# Mutating an antibody Fv against a parvulin-like PPIase

The target is a bacterial parvulin-like PPIase: MADQVGAAHILLMYAGSARSTATRSKEEALQQIKDMKTEIDNGADFGELAQQHSDCPSGASGGDLGTFGRGQMVPEFEQAAFSMEVGATSDVVETDFGYHLIQRTA

The starting Fv, numbered sequentially along each chain: VH: EVQLVQSGAEVKKPGSSVKVSCKASGGTFSNDIISWVRQAPGQGLEWMGAIIVASGTTNYAQKFQGRVTITADESTSTAYMELSSLRSEDTAVYYCAREGEGKYYLDYWGQGTLVTVSS VL: NFMLTQPHSVSESPGKTVTISCTRSSGNIISGYVQWYQQRPGSAPTTVIYENNKRPSGVPDRFSGSIDSSSNSASLTISGLKTEDEADYYCQSEIDPSIIYIFGGGTKLTVL

Predicted structure:
């Protein structure tokens, strides 16, 4: 049973989400993150999309968050990351910060 | 201009609790993330936890999990930090600090509240 | 969580340049922004560098920040050192998506 997981993510913030300076609406953010999920499912590189689009500073490293344990990320993110198989990309996950795609890397 | 004004110094006995207040002015409180950072005499800065005011979501440093509670009251633009089961090593200056709109850093700090825990 | 390691102290003469390092123990330094805070005795910290290399209004341009991915570290550089720069300096980064802040242990800068 893994106490630590490795993951990368893409974050799209929207106007009014925590830490956000984004001007896109919540509806626009949701559609854009869904479109990215489709692109990834069709073979697009997760890391390149993170570099191009993620509102998190980790986007500069392809969305890489390294390894983390339970209690370190916000609950919705943690629940998704710990329930995924290595190599999988999540469906859209919403947190206070906006919409995420999560890729389990370890 | 943003200001964070904290409640005054406190002297506490071991085993008791302290609740420090942090009143914000000059900005939009509901968009803030408020952190609490303490500093024991001669020591470095130690992050205790934070609250996202809009949602009430909190996160606490593992060291303080179970002893610290951070809350916010939007109607008074005031954040609170309560630390329970006080020990002598909890003697420190306690700072509130805010992460303003769209920022990833603590851009305004309160003046600090000295809490002395002595038997 | 990762740790940020700073030297305990540095010293240098007025007019010279000092560099304070901040090394991240695990994960990649570029995965989060690095901030630098100055703290004079008896005062709350104030920000001198945010988002790796940006200066808040009022901070002189002799303060600069940089990132070195190869050593997994950040640096604060103070050129043209003045006696008023004598203070403690803390680096800080965050874990995202989270509201967890990590501070370095602090560096006492002495201007001799």
């Amino acid at each position: 049973m893994a106490d630590q997981v490795g993951a990368a993510h893409i974050l799209l913030m929207y106007a009014g989400s925590a830490r956000s300076t984004a001007t896109r609406s919540k509806e626009e953010a949701l559609q854009q993150i869904k479109d990215m999920k489709t692109e990834i499912d069709n073979g697009a590189d997760f890391g390149e999309l993170a570099q191009q689009h993620s509102d998190c500073p980790s986007g500069a490293s392809g969305g890489d968050l390294g390894t983390f344990g339970r209690g370190q990320m916000v609950p919705e993110f943690e629940q998704a990351a710990f329930s995924m198989e290595v190599g999988a990309t999540s469906d859209v996950v919403e947190t206070d910060f906006g919409y995420h795609l999560i890729q389990r890397t370890a | 201009e943003v200001q964070l004004v904290q409640s005054g110094a406190e002297v506490k006995k071991p085993g008791s609790s302290v609740k420090v207040s942090c009143k914000a002015s000059g900005g939009t409180f509901s968009n803030d993330i408020i952190s609490w950072v303490r500093q024991a005499p001669g020591q470095g800065l130690e992050w205790m936890g934070a609250i996202i005011v809009a949602s009430g979501t909190t996160n606490y440093a593992q060291k303080f999990q179970g002893r610290v509670t951070i809350t916010a009251d939007e109607s008074t633009s005031t954040a609170y930090m309560e630390l329970s089961s006080l020990r002598s090593e909890d003697t420190a200056v306690y700072y509130c600090a805010r992460e303003g709109e769209g920022k990833y850093y603590l851009d305004y700090w309160g003046q600090g509240t000295l809490v002395t825990v002595s038997s | 969580n990762f740790m940020l390691t700073q030297p305990h102290s540095v010293s240098e003469s007025p007019g010279k340049t000092v560099t304070i390092s901040c090394t991240r123990s695990s994960g990649n330094i570029i995965s989060g922004y690095v901030q630098w805070y100055q703290q004079r005795p008896g005062s709350a910290p104030t920000t001198v560098i945010y988002e790796n290399n940006k200066r808040p209004s009022g901070v002189p341009d002799r303060f600069s920040g940089s990132i070195d991915s190869s050593s997994n570290s950040a640096s604060l550089t103070i050129s043209g050192l003045k006696t008023e720069d004598e203070a403690d300096y803390y680096c800080q980064s965050e874990i995202d998506p989270s509201i967890i802040y990590i501070f370095g242990g602090g560096t006492k800068l002495t201007v001799l």

All structures and outcomes here are computed predictions, and no binding has been measured.

## Heavy-chain unchanged; light-chain serine 31 to valine and proline 97 to tryptophan

How does this candidate compare with the starting design, the initial reference?

Prediction: It scores below the reference. Light-chain Trp97 still reaches the target pocket lined by His9, Phe77, Phe97 and His100, but loses proline's backbone hydrogen bond to target Val74. Light-chain Val31 gives up hydrogen bonds to target Ser58, Ser61 and Asp64. Either loss could matter.

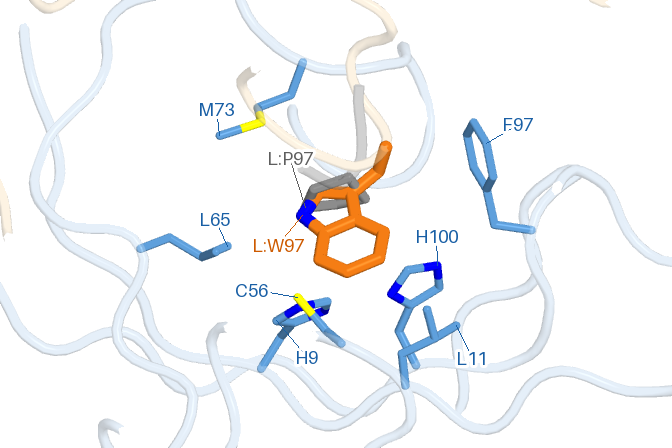
Light-chain proline 97 (gray) to tryptophan (orange), with target residues including His9, Phe97 and His100 in blue. These views use one predicted model apiece and draw its polar contacts as dashes; only those that persist from model to model count as bonds in the text.

## Heavy-chain isoleucine 33 to arginine; light-chain proline 97 to alanine

What follows from an added charge and a smaller pocket residue?

Prediction: The calculation disfavors the pair. Light-chain Ala97 retains only target Phe77, probably being too small to line the pocket. Heavy-chain Ile33 grazes target Arg19, whereas arginine finds no lasting partner.

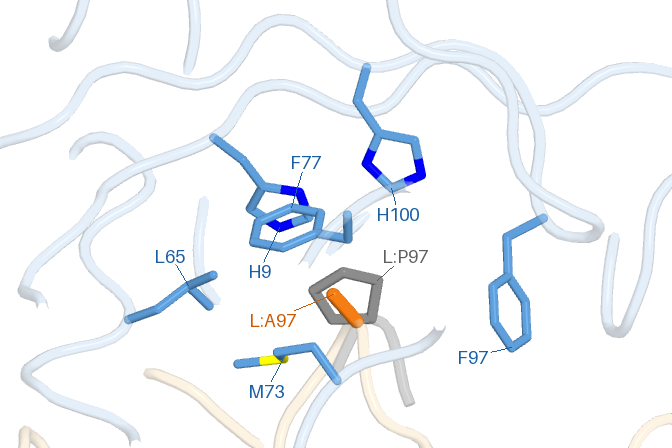
Light-chain proline 97 to alanine, with target His9, Phe77 and Phe97.

## Heavy-chain isoleucine 52 to asparagine; light-chain isoleucine 99 to glutamate

How do polar replacements for these isoleucines fare?

Prediction: They score far below the reference. Heavy-chain Ile52 rests against target Asp96, and light-chain Ile99 against target Phe97. The mutant cannot be placed reliably, so its contacts are unknown, though lost nonpolar packing is a plausible cause.

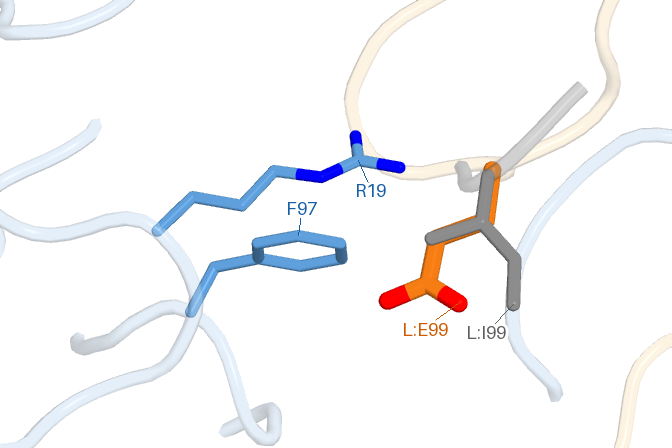
Light-chain isoleucine 99 to glutamate, with target Arg19 and Phe97.

## Heavy-chain isoleucine 52 to leucine and tyrosine 104 to phenylalanine

What do two conservative mutations do?

Prediction: The candidate is about level with the reference. Heavy-chain Leu52 keeps target Asp96 and adds Ala18. Heavy-chain Phe104 still lies against target Arg19 and Pro57, suggesting that the hydroxyl is dispensable.

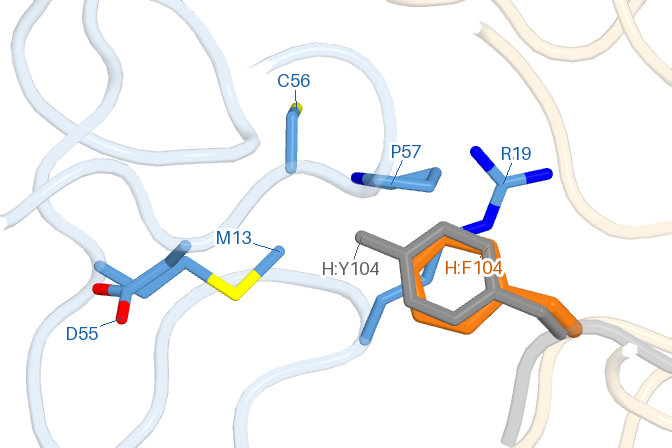
Heavy-chain tyrosine 104 to phenylalanine, with target Arg19 and Pro57.

## Light-chain glycine 32 to aspartate and proline 97 to leucine

Where does this pair place?

Prediction: It falls below the reference. Light-chain Leu97 keeps most pocket contacts but loses target Leu65, and light-chain Asp32 lacks glycine's faint touch on target Pro57. Light-chain Ser31 and Ser98 each lose a hydrogen bond.

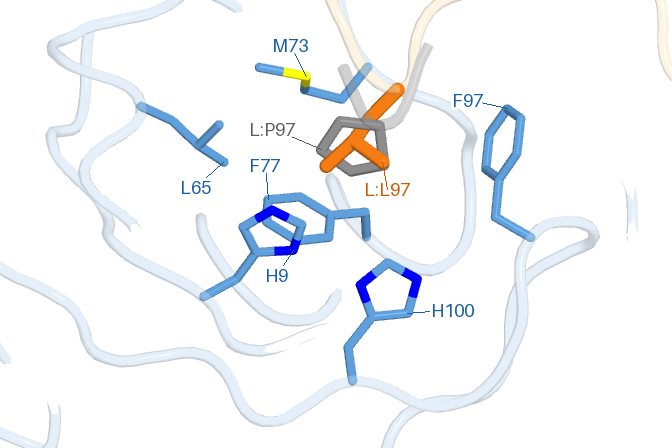
Light-chain proline 97 to leucine, with target Leu65, Met73 and Phe77.

## Heavy-chain isoleucine 33 to aspartate; light-chain isoleucine 30 to methionine

What comes of an acid near target Arg19, together with a flexible methionine?

Prediction: The candidate is disfavored. Heavy-chain Asp33 gains a salt bridge to target Arg19, but light-chain Met30 only skims target Ser61, where isoleucine sits snugly. Light-chain Ser31 also loses its hydrogen bond to that serine.

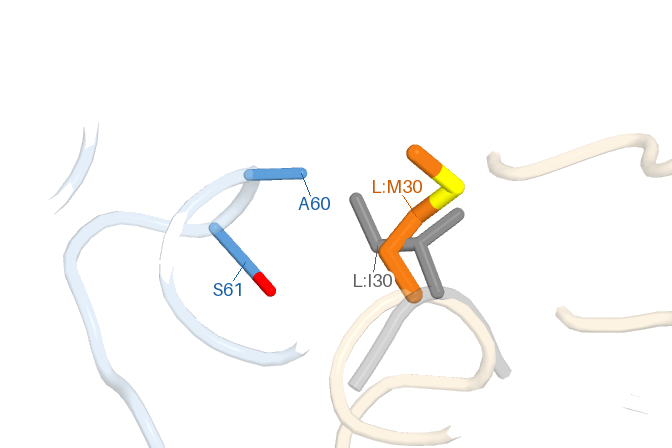
Light-chain isoleucine 30 to methionine, with target Ala60 and Ser61.

## Light-chain asparagine 28 to tyrosine and serine 98 to lysine

How are two larger side chains received?

Prediction: They score below the reference. Light-chain Tyr28 stays peripheral, like asparagine. Light-chain Lys98 adds hydrogen bonds to the backbone of target Gly71 and Met73 but drops serine's backbone bond to target Arg19. The contacts do not clearly explain the decline.

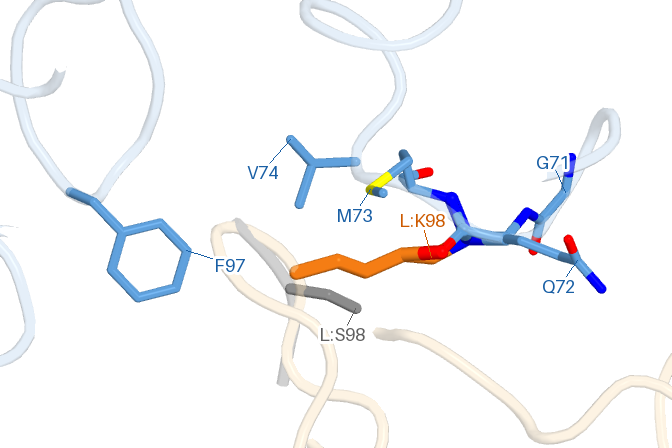
Light-chain serine 98 to lysine, with target Gly71, Gln72 and Met73.

## Heavy-chain glutamate 99 to aspartate; light-chain isoleucine 100 to tyrosine

Do a shorter acid and a new ring change the standing?

Prediction: It stays about the same. Heavy-chain Asp99 preserves the salt bridge to target Arg19, and light-chain Tyr100 takes over isoleucine's packing against target Gln72.

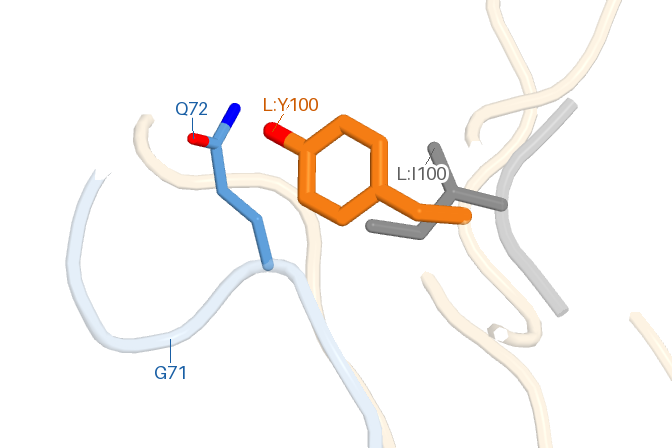
Light-chain isoleucine 100 to tyrosine, with target Gly71 and Gln72.

## Heavy-chain isoleucine 33 to glutamate; light-chain isoleucine 30 to tyrosine

How do an acid and a ring fare at these positions?

Prediction: The calculation disfavors them. Heavy-chain Glu33 forms a salt bridge with target Arg19, but light-chain Tyr30 meets target Ser61 only loosely. Light-chain Ser31 loses hydrogen bonds to target Ser58 and Ser61, which may outweigh the new bridge.

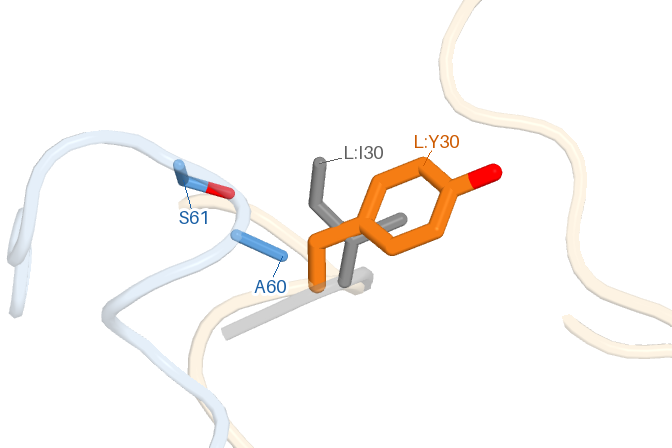
Light-chain isoleucine 30 to tyrosine, with target Ala60 and Ser61.

## Heavy-chain tyrosine 104 to glutamate; light-chain proline 97 to valine

What happens when both rings are replaced?

Prediction: The result is roughly a tie. Light-chain Val97 touches less of the pocket but keeps the backbone bond to target Val74. Heavy-chain Glu104 stays against target Arg19 while losing Pro57.

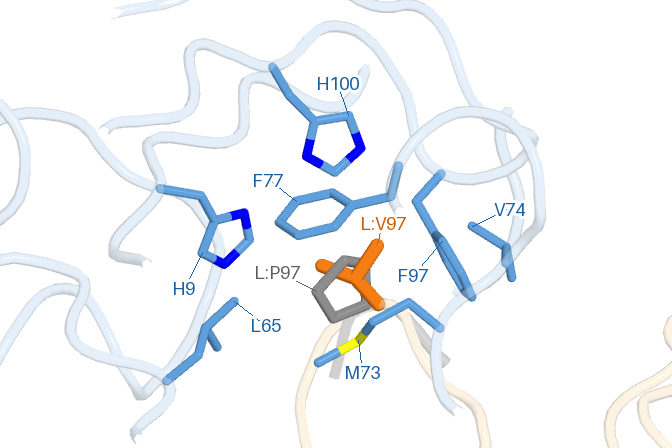
Light-chain proline 97 to valine, with target His9, Val74 and Phe77.

## Light-chain proline 97 to methionine and serine 98 to tryptophan

What is the effect of enlarging two neighbors?

Prediction: The pair is neither favored nor disfavored. Light-chain Trp98 takes over much of proline's pocket, while light-chain Met97 shifts toward target Leu11 and Cys56. This exchange may offset the hydrogen bonds lost by light-chain Ser31.

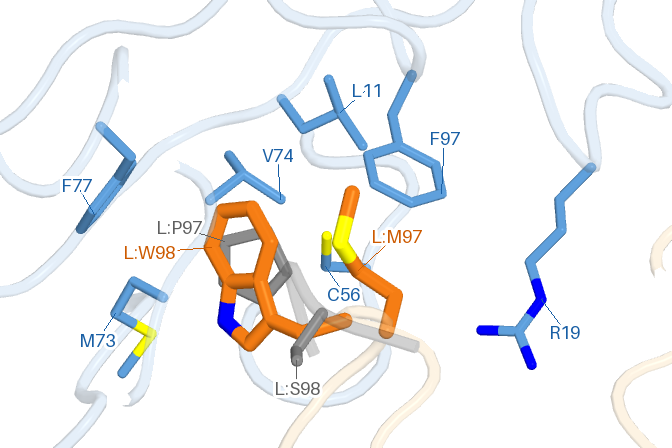
Light-chain proline 97 to methionine and serine 98 to tryptophan, with the old binder overlaid on the new pose, near target Leu11, Cys56 and Phe77.

## Heavy-chain glutamate 99 to aspartate; light-chain proline 97 to leucine

How do these previously seen mutations combine?

Prediction: Together they score below the reference. Heavy-chain Asp99 keeps its salt bridge, but light-chain Leu97 loses target Leu65 and Met73, and light-chain Asp96 loses its bridge to target Arg19. Leucine, present in two disfavored candidates, is the likelier cause, though it is not tested alone.

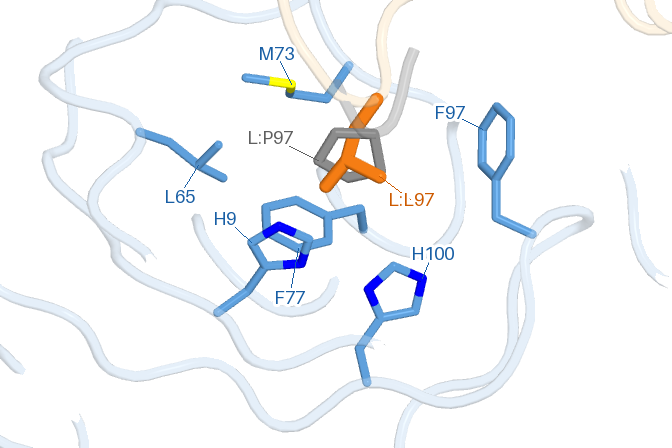
Light-chain proline 97 to leucine, with target His9, Leu65 and Met73.

## Heavy-chain isoleucine 33 to tryptophan; light-chain tyrosine 33 to asparagine

What if one chain gains an aromatic residue and the other gives one up?

Prediction: This candidate is disfavored. Heavy-chain Trp33 gains packing against target Arg19 and Phe97, and light-chain Asn33 maintains tyrosine's contact with target Pro57. Light-chain Ser98 loses its bond to target Arg19, but otherwise the contacts explain little.

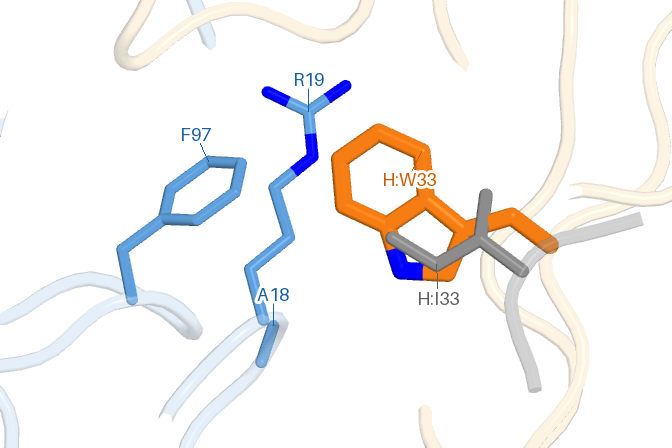
Heavy-chain isoleucine 33 to tryptophan, with target Ala18, Arg19 and Phe97.

## Light-chain tyrosine 33 to glutamate and serine 98 to glycine

Where do an acid and a glycine leave the design?

Prediction: It remains about even with the reference. Light-chain Glu33 still meets target Pro57. Light-chain Gly98 lacks serine's hydrogen bonds to target Arg19 and Gln72, so these appear nonessential.

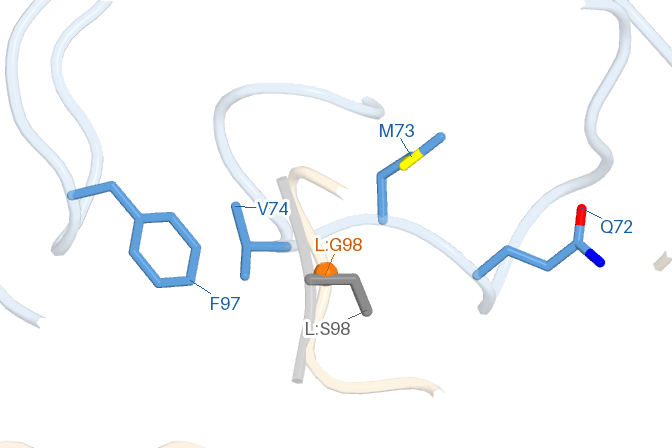
Light-chain serine 98 to glycine, with target Gln72, Met73 and Val74.

## Heavy-chain tyrosine 104 to threonine; light-chain proline 97 to threonine

How do two threonines compare with the reference?

Prediction: There is little difference. Heavy-chain Thr104 loses target Pro57 and only brushes Arg19. Light-chain Thr97, branched like valine, keeps target His9, Phe77, His100 and the Val74 backbone bond, which may suffice.

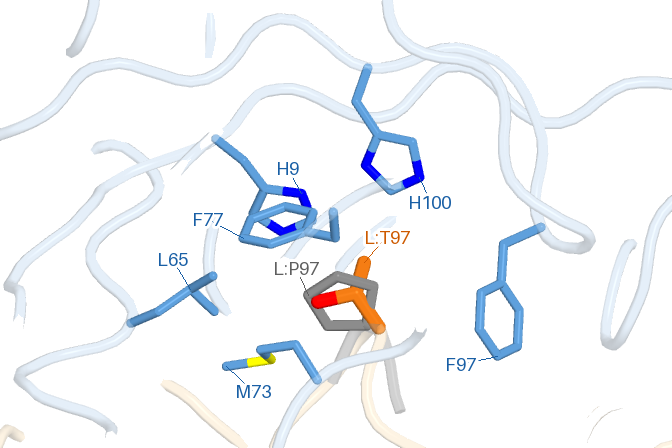
Light-chain proline 97 to threonine, with target His9, Phe77 and His100.

## Heavy-chain tyrosine 105 to glycine; light-chain glycine 32 to serine

What results from removing one side chain and adding another?

Prediction: The candidate is favored and becomes the reference. Heavy-chain position 105 has no lasting target contact before or after, and light-chain Ser32 grazes target Pro57 as glycine does. Light-chain Ile99 even loses its packing against target Phe97, so the contacts do not explain the gain.

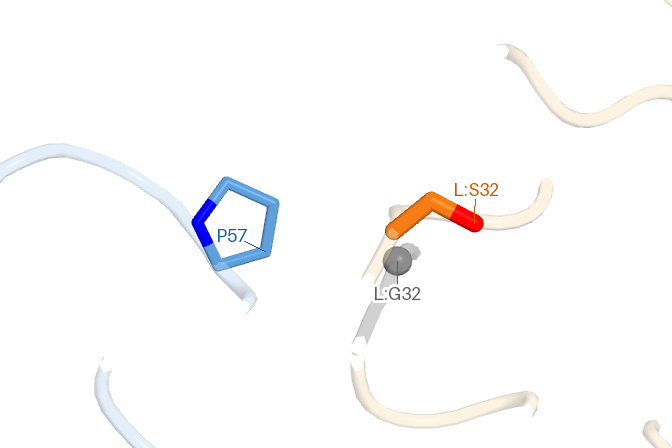
Light-chain glycine 32 to serine, with target Pro57.

## Heavy-chain glutamate 101 to lysine; light-chain glutamate 94 to tyrosine

How does replacing two acids affect the new reference?

Prediction: The candidate scores above it, and both mutations carry forward. Neither glutamate engages the target steadily. Heavy-chain Lys101 now skims target Ser20 and Thr21, and light-chain Tyr94 skims target Pro57. Shedding negative charge might suit this acidic target, but that is an inference.

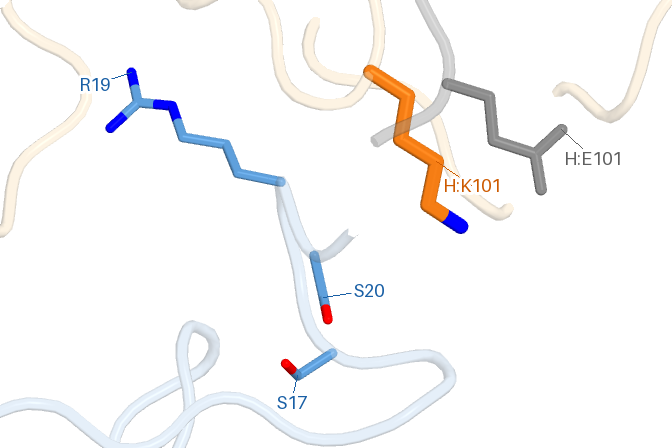
Heavy-chain glutamate 101 to lysine, with target Ser17, Arg19 and Ser20.

## Heavy-chain lysine 103 to glutamate; light-chain tyrosine 94 to histidine

What do a charge reversal and a smaller ring do?

Prediction: The calculation favors them, making this the reference. Unlike lysine, heavy-chain Glu103 lightly touches target Arg19, perhaps drawn by its opposite charge. Light-chain His94 still skims target Pro57. Heavy-chain Ile52 adds packing against target Ala18 and Phe97, and light-chain Ser31 regains its bond to target Ser61, while light-chain Ser98 loses its bond to target Gln72. Neither mutation can be credited alone.

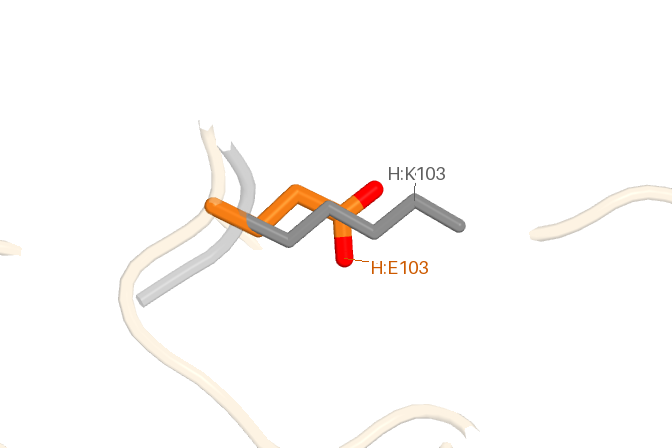
Heavy-chain lysine 103 to glutamate, with no target residue near enough to draw.

## The resulting design and the target's preferences

The last candidate is the overall best, scoring far above the start: VH: EVQLVQSGAEVKKPGSSVKVSCKASGGTFSNDIISWVRQAPGQGLEWMGAIIVASGTTNYAQKFQGRVTITADESTSTAYMELSSLRSEDTAVYYCAREGKGEYGLDYWGQGTLVTVSS VL: NFMLTQPHSVSESPGKTVTISCTRSSGNIISSYVQWYQQRPGSAPTTVIYENNKRPSGVPDRFSGSIDSSSNSASLTISGLKTEDEADYYCQSHIDPSIIYIFGGGTKLTVL

It carries heavy-chain Lys101, Glu103 and Gly105, plus light-chain Ser32 and His94.

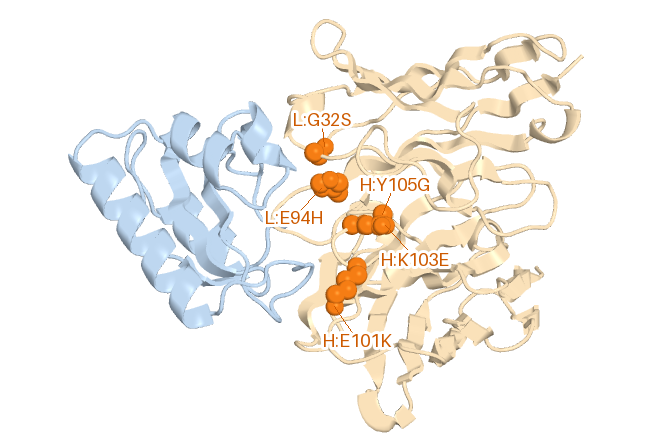
The final complex, with the target pale blue, the binder pale orange and side chains that differ from the start as orange spheres.

The predictions favor a compact residue at light-chain 97, seated in the target's aromatic pocket and backbone-bonded to target Val74. Proline serves, and candidates with valine or threonine hold level. Those with alanine, leucine or tryptophan are disfavored, while methionine is tolerated alongside a pocket-filling light-chain Trp98.

Around the pocket, favored designs keep acids at heavy-chain 99 and light-chain 96 for target Arg19, and hydrogen bonds from heavy-chain Ser55 and Thr57 to target Asp96. They retain light-chain Ile30 and Ser31 against the target helix bearing Ser58 and Ser61, and nonpolar residues at heavy-chain 52 and light-chain 99. The predicted gains come from mutations at the interface's edge.

Because every mutation is paired, single-position lessons are tentative. The predictions argue against replacing heavy-chain Ile33 or light-chain Ile30, and most strongly against making heavy-chain 52 and light-chain 99 polar together.